# Antibody swaps against a SufE family protein

The target was a SufE family protein from a Calditrichota bacterium.

Target sequence: MTIEEKIEEYADTFSFLEGLDKMEYLVDLAKKAPGLPPEERNEANRVTGCASETWVSVRGTPEDVVIQGDSEALIVKGMLYMLSDTVNHHTRDEILALDEQHLLESYGLGGSITNKRMNGFASALLKIKNQLQKL

Starting antibody Fv, numbered sequentially along each chain: VH: DVQLQQSGAELVRPGASVKLSCKASGYTYTNYIFHWVKQTPVHGLEWIGAILLETGVTAYSQKFKGKATKTADKSSSTAYMELRSLTSEDSAVYYCTIPRQSPRGREYWGQGTLVTVSS VL: DIVMTQSPKSMSMSVGERVTLSCKASENIGNSLSWYQQKPEQSPKLLIYGASSRYTGVPDRFTGSGSATDFTLTLSSVQAEDLADYYCGQYQGRTLTFGAGTKLELK

All structures and binding outcomes here were computed predictions, and none was measured.

## Heavy-chain Asp52 and light-chain Lys94

The first mutant had aspartate in place of heavy-chain Leu52, which lay against target Thr13, Phe16 and Leu17, and lysine in place of light-chain Arg94, which touched target Phe16 and formed a salt bridge with Glu18. With these swaps included, the binder was predicted to fall far short of the parent sequence, the best design so far. No reliable pose emerged, possibly because a carboxylate is costly to bury against hydrophobic side chains.

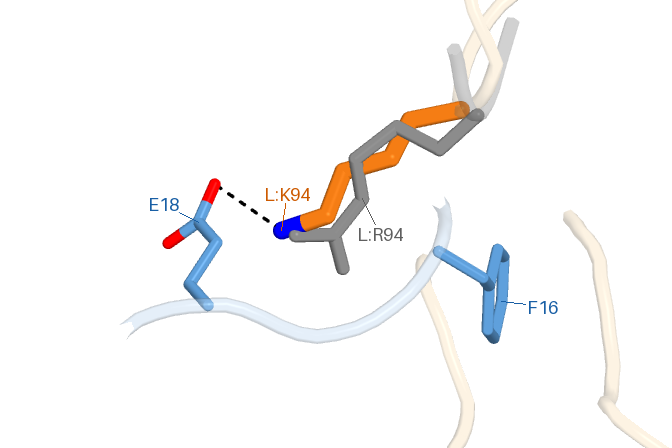
Lysine (orange, new) in place of light-chain Arg94 (gray, old), with target Phe16 and Glu18 (blue). Dashes in these pictures mark polar contacts in a single prediction; the text counts only contacts that most of the models share.

## Heavy-chain Phe51, Lys52 and Leu57

The heavy chain took phenylalanine in place of Ile51, lysine in place of Leu52 and leucine in place of Val57. Ile51 had grazed target Phe16, while the other two covered Phe16 and Leu17. This variant was expected to bind far worse than the parent sequence. It could not be placed confidently, and a charge at position 52 was again a plausible cause.

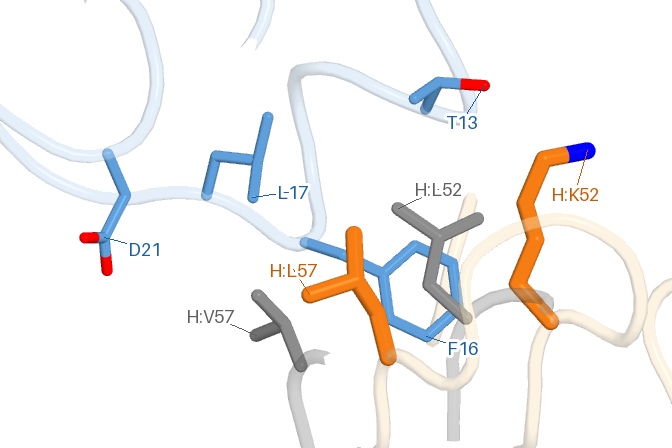
Lysine in place of heavy-chain Leu52 and leucine in place of Val57, with target Thr13, Phe16, Leu17 and Asp21.

## Heavy-chain Met52 and Ile59

Methionine in place of heavy-chain Leu52 and isoleucine in place of Ala59 changed two neighbors of target Phe16. The binder carrying them was predicted to underperform the parent sequence. Both still met Phe16, and methionine also reached target Tyr25, so lost contacts did not explain the decline. Methionine's flexibility or isoleucine's bulk may have spoiled the fit.

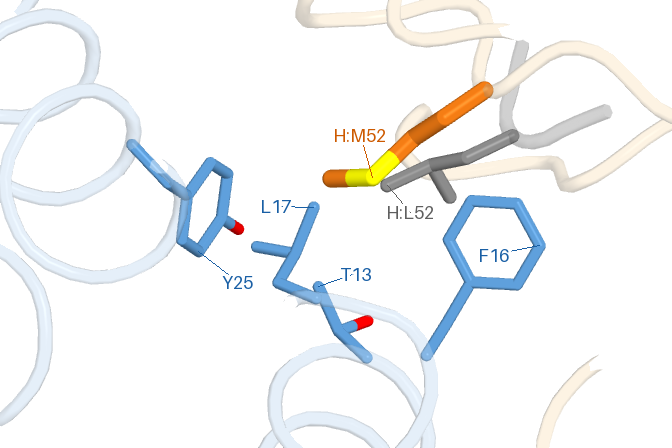
Methionine in place of heavy-chain Leu52, with target Thr13, Phe16, Leu17 and Tyr25.

## Heavy-chain Asp54 and Asn55

This mutant had aspartate in place of heavy-chain Glu54 and asparagine in place of Thr55. Both old residues rested on target Tyr25, and the glutamate paired with target Lys32. Predicted binding with these swaps improved, and both entered the parent sequence.

Asp54 kept the salt bridge and added a hydrogen bond to Tyr25, while Asn55 only brushed target Tyr25 and Asp28. The shorter acid may have been better placed to serve both partners, outweighing hydrogen bonds lost at heavy-chain Asn31 and Ser102, though neither swap was tested alone.

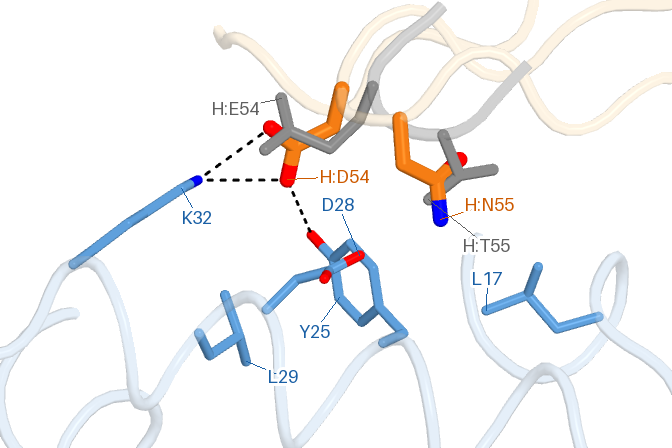
Aspartate in place of heavy-chain Glu54 and asparagine in place of Thr55, with target Tyr25, Asp28 and Lys32.

## Heavy-chain Val58 and Leu103, light-chain Tyr94

Valine in place of heavy-chain Thr58 and leucine in place of Pro103 altered glancing contacts with target Phe16 and Glu8, respectively. Tyrosine in place of light-chain Arg94 changed the partner of target Glu18. Computed affinity turned out much lower. Leu103 settled against Glu8 and Tyr94 stayed on Phe16, but the Glu18 salt bridge vanished, as did one between heavy-chain Arg104 and Glu8. Added packing apparently could not replace the charge pairing.

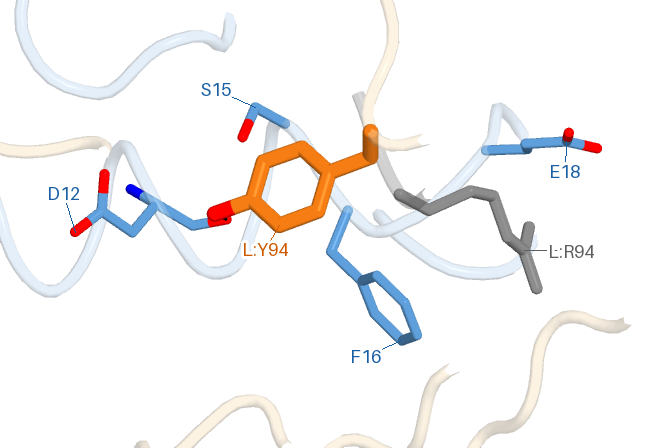
Tyrosine in place of light-chain Arg94, with target Asp12, Ser15, Phe16 and Glu18.

## Heavy-chain Arg27 and Lys104

Arginine went in place of heavy-chain Tyr27, which lay on target Met1, and lysine in place of Arg104, which touched target Glu4 and paired with Glu8. With both included, the binder was expected to track the parent sequence closely, and neither was kept. Arg27 hardly reached Met1 and Lys104 had no lasting contact. Gains elsewhere, including a hydrogen bond from heavy-chain Asn31 to target Tyr25, may have compensated.

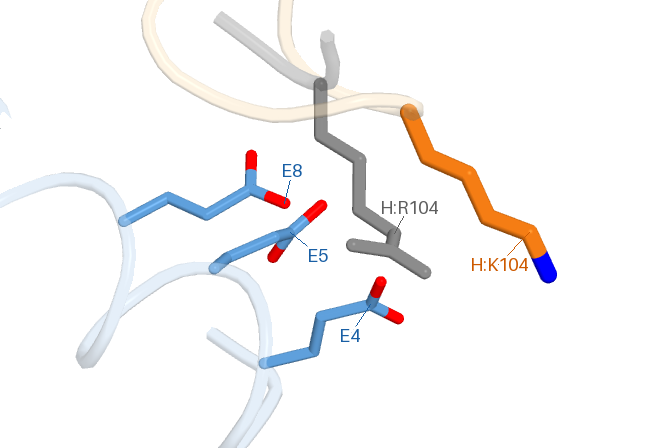
Lysine in place of heavy-chain Arg104, with target Glu4, Glu5 and Glu8.

## Heavy-chain Val30 and light-chain Gln94

Valine in place of heavy-chain Thr30, which had no stable contact, accompanied glutamine in place of light-chain Arg94, which engaged target Phe16 and Glu18. This variant was predicted to bind worse than the parent sequence. Gln94 touched both residues and hydrogen-bonded to the Phe16 backbone, but could form no salt bridge. That suggested arginine's charge mattered beyond its packing.

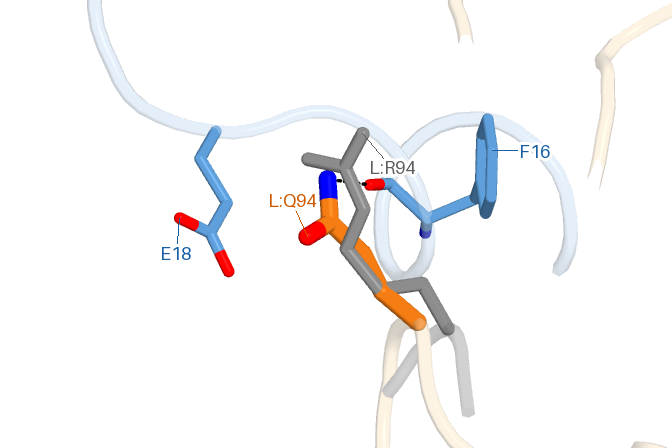
Glutamine in place of light-chain Arg94, with target Phe16 and Glu18.

## Heavy-chain Thr57, Asn101 and Gly102

The heavy chain received threonine in place of Val57, asparagine in place of Gln101 and glycine in place of Ser102. Valine had sat on target Phe16 and Leu17, while the other two skimmed target Asp12. The binder carrying all three was predicted to outperform the parent sequence and replaced it.

Thr57 preserved valine's contacts, and Asn101 hydrogen-bonded to Asp12. Further hydrogen bonds linked heavy-chain Asn55 to target Asp28 and light-chain Arg94 to the Phe16 backbone. A shorter amide beside a flexible glycine may have helped the loop settle against the target helix.

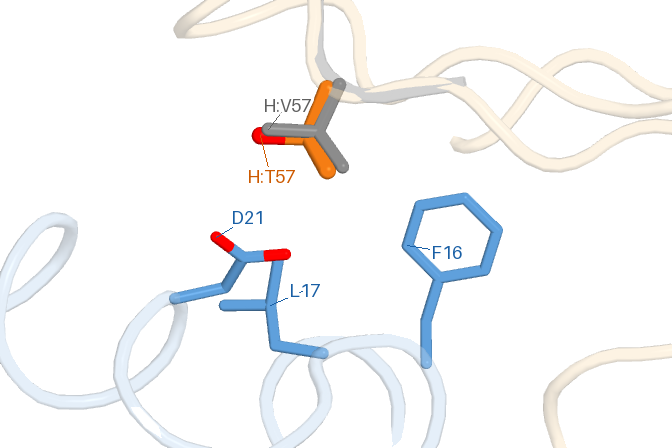
Threonine in place of heavy-chain Val57, with target Phe16, Leu17 and Asp21.

## Heavy-chain Asp30 and Thr103, light-chain Asn93

This mutant combined aspartate in place of heavy-chain Thr30, threonine in place of Pro103 and asparagine in place of light-chain Gly93. Proline had rested on target Glu8, while the others made only faint contacts. Modelled binding worsened. Asp30 gained a salt bridge to target Lys32, but Thr103 scarcely met Glu8 and heavy-chain Arg104 lost its packing against target Glu5. Proline's rigid ring may have been holding that loop in position.

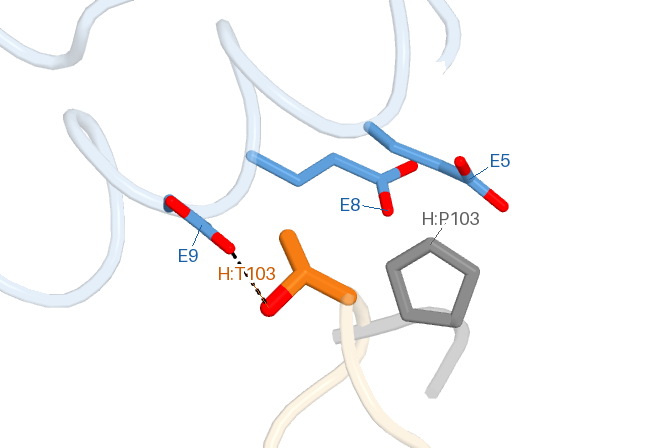
Threonine in place of heavy-chain Pro103, with the old binder laid onto the new pose, beside target Glu5, Glu8 and Glu9.

## Heavy-chain Ala57 and light-chain Asn93

Alanine went in place of heavy-chain Thr57, which covered target Phe16 and Leu17, and asparagine in place of light-chain Gly93, which brushed target Ser15 and Phe16. Predicted affinity came out far lower. Ala57 hardly reached its partners, Asn93 made no steady contact, and heavy-chain Asn101 lost its hydrogen bond to target Asp12. Alanine was likely too small, although Asn93 could have contributed.

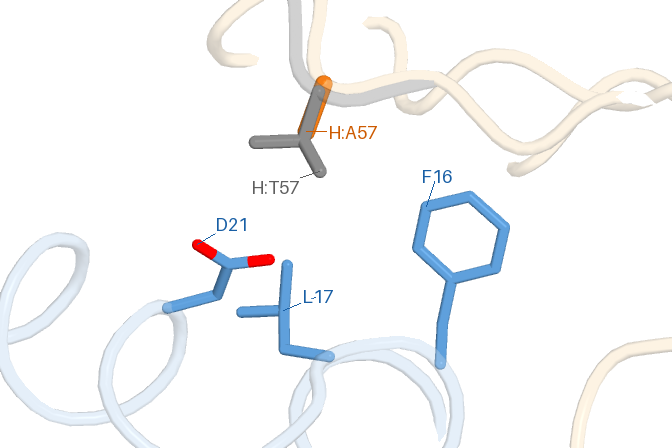
Alanine in place of heavy-chain Thr57, with target Phe16, Leu17 and Asp21.

## Heavy-chain Val27, Ile50 and Lys101

The heavy-chain swaps were valine in place of Tyr27, isoleucine in place of Ala50 and lysine in place of Asn101. The old residues touched target Met1, Phe16 and Asp12, respectively. With these included, the binder was expected to trail the parent sequence by a wide margin. No dependable pose was available to explain this, but isoleucine may have crowded Phe16, and lysine may have been too long to suit Asp12.

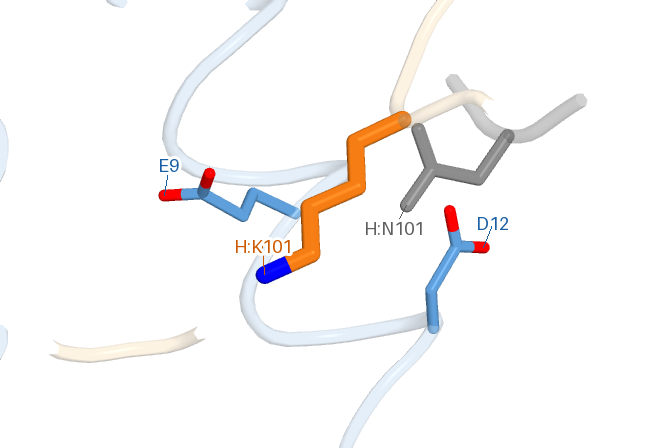
Lysine in place of heavy-chain Asn101, with target Glu9 and Asp12.

## Heavy-chain Lys104 and light-chain Tyr94

Lysine in place of heavy-chain Arg104 and tyrosine in place of light-chain Arg94 changed the salt-bridge partners of target Glu5 and Glu18. This variant was predicted to bind far worse, and its pose was uncertain. Lys104 had been tolerated in an earlier background, making Tyr94 the likelier cause.

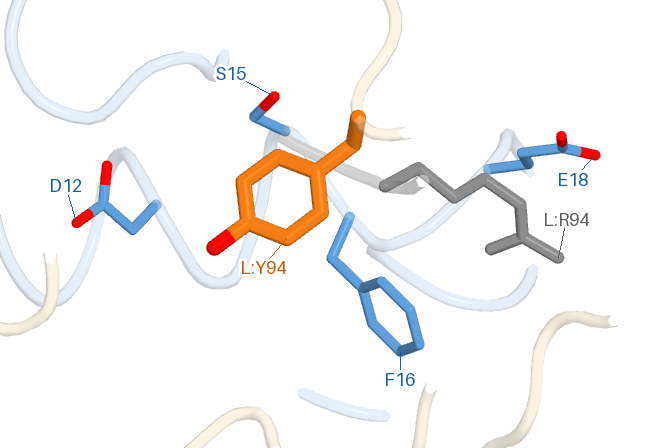
Tyrosine in place of light-chain Arg94, near target Asp12, Ser15, Phe16 and Glu18.

## Heavy-chain Thr55 and Leu103

Threonine returned in place of heavy-chain Asn55, which hydrogen-bonded to target Asp28, alongside leucine in place of Pro103, which lay on target Glu8. The binder carrying them was predicted to underperform the parent sequence. Thr55 leaned on target Tyr25 instead, Leu103 had no stable contact, and heavy-chain Arg104 lost packing against target Glu5. This again hinted that proline supported the loop's shape.

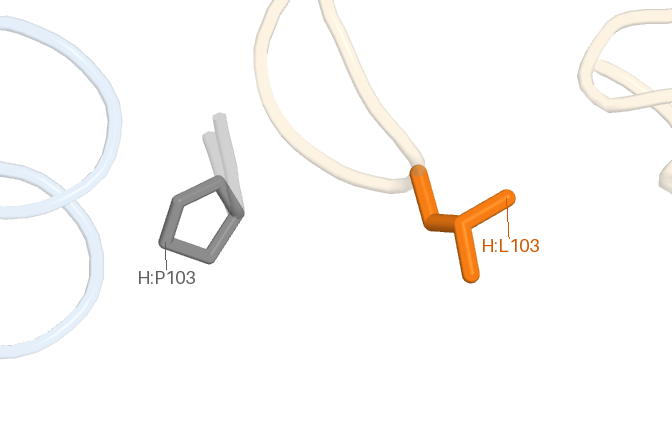
Leucine in place of heavy-chain Pro103, with the old binder laid onto the new pose and no target residue close enough to draw.

## Heavy-chain Thr55 and Lys57

Threonine in place of heavy-chain Asn55, the partner of target Asp28, came with lysine in place of Thr57, which touched target Phe16 and Leu17. Predicted binding held, and the parent sequence stayed. Lys57 left Phe16 but kept Leu17 and formed salt bridges with target Asp21 and Glu24. These may have offset the lost Asp28 bond and the loss of packing by heavy-chain Leu52 and Asp54 against target Tyr25.

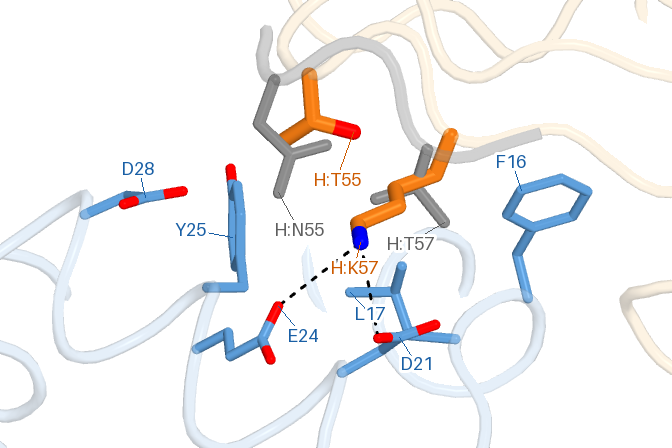
Lysine in place of heavy-chain Thr57 and threonine in place of Asn55, with target Leu17, Asp21, Glu24, Tyr25 and Asp28.

## Light-chain Ala32 and Asn53

The light chain took alanine in place of Ser32 and asparagine in place of Ser53. Neither serine had a lasting target contact. Computed affinity turned out higher, and both swaps joined the parent sequence. The new residues made no steady contact either, and heavy-chain Thr57 lost its packing against target Phe16, so the contacts did not explain the gain.

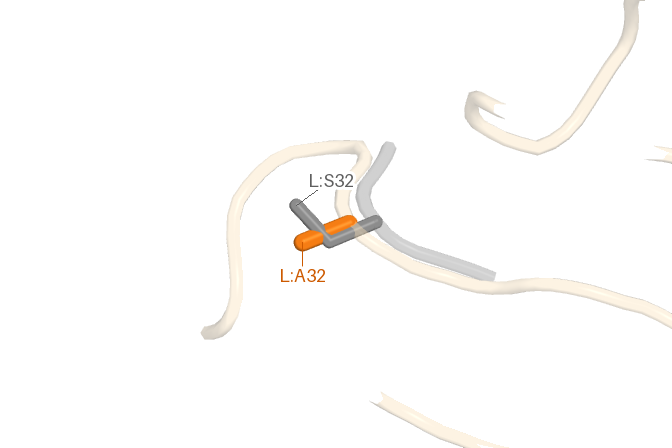
Alanine in place of light-chain Ser32, with no target residue close enough to draw.

## Heavy-chain Thr29, Val30 and Asp31

This mutant had threonine in place of heavy-chain Tyr29, valine in place of Thr30 and aspartate in place of Asn31. Tyrosine had covered target Met1 and Glu9, and asparagine had hydrogen-bonded to target Tyr25. With these swaps included, the binder was predicted to fall behind the parent sequence. Thr29 kept only Glu9, while Asp31 retained the hydrogen bond but sat near that glutamate. Reduced packing and charge repulsion were both plausible causes.

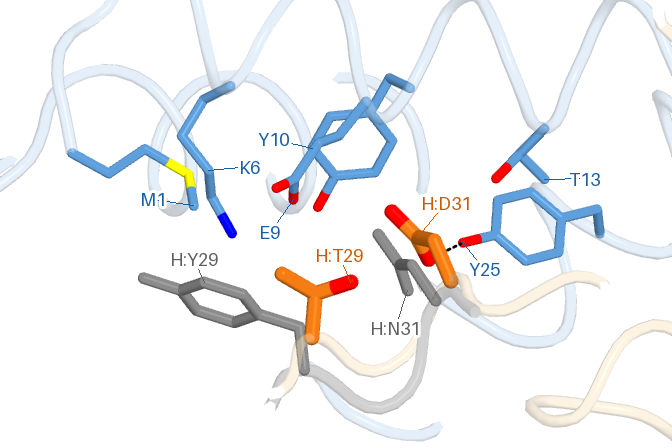
Aspartate in place of heavy-chain Asn31 and threonine in place of Tyr29, with target Met1, Glu9 and Tyr25.

## Heavy-chain Phe55 and Gly101, light-chain Tyr94

Phenylalanine in place of heavy-chain Asn55, glycine in place of Asn101 and tyrosine in place of light-chain Arg94 changed the partners of target Asp28, Asp12 and Glu18. This variant was expected to bind far worse. It had no reliable pose, perhaps because all three acids lost their partners together.

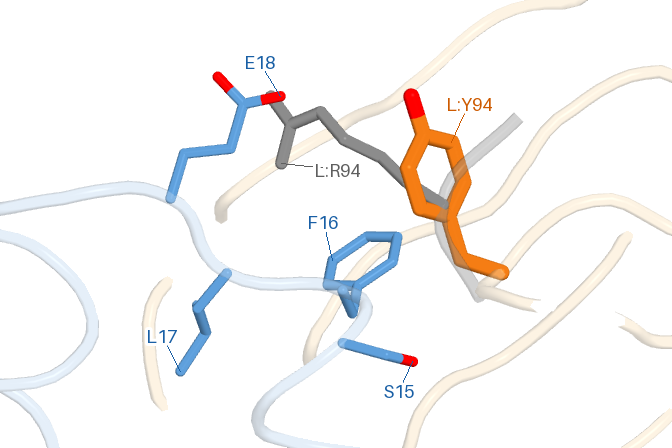
Tyrosine in place of light-chain Arg94, with target Ser15, Phe16, Leu17 and Glu18.

## The resulting design

The best design carried heavy-chain Asp54, Asn55, Thr57, Asn101 and Gly102 with light-chain Ala32 and Asn53. It was predicted to bind far better than the starting antibody, with moderate confidence in the modelled interface.

Final sequence: VH: DVQLQQSGAELVRPGASVKLSCKASGYTYTNYIFHWVKQTPVHGLEWIGAILLDNGTTAYSQKFKGKATKTADKSSSTAYMELRSLTSEDSAVYYCTIPRNGPRGREYWGQGTLVTVSS VL: DIVMTQSPKSMSMSVGERVTLSCKASENIGNALSWYQQKPEQSPKLLIYGASNRYTGVPDRFTGSGSATDFTLTLSSVQAEDLADYYCGQYQGRTLTFGAGTKLELK

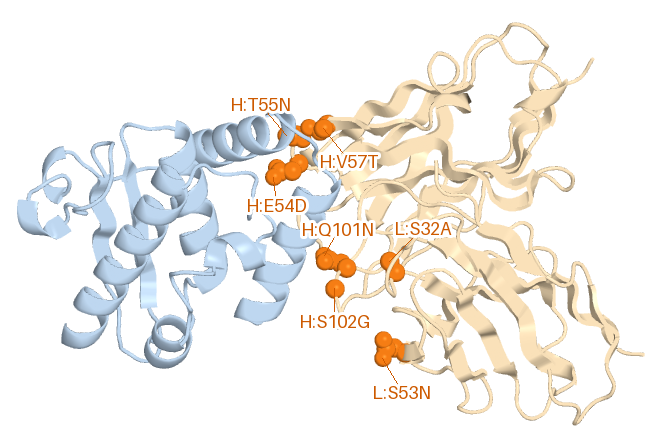
The whole final complex, with the target pale blue, the binder pale orange and side chains that differ from the start as orange spheres.

## What this target wanted from a binder

The predictions favored a close hydrophobic fit around target Phe16 and Leu17, bordered by polar partners for a largely acidic surface. Because swaps came in groups, individual preferences remained inferences. The center used heavy-chain Ile33 and Leu52, small alanines at 50 and 59, and a side chain at 57 large enough to reach Leu17.

Around it, the favored design paired light-chain Arg94 with target Glu18, and a short acid at heavy-chain 54 with target Tyr25 and Lys32. Neutral amides at heavy-chain 31, 55 and 101 met target Tyr25, Asp28 and Asp12, while heavy-chain Tyr29 and Pro103 lay against target Glu9 and Glu8.

The predictions argued against replacing light-chain Arg94, especially with tyrosine. On the heavy chain, they disfavored charge at 52, extra bulk at 50 or 59, alanine at 57, an acid at 31 and the loss of proline at 103.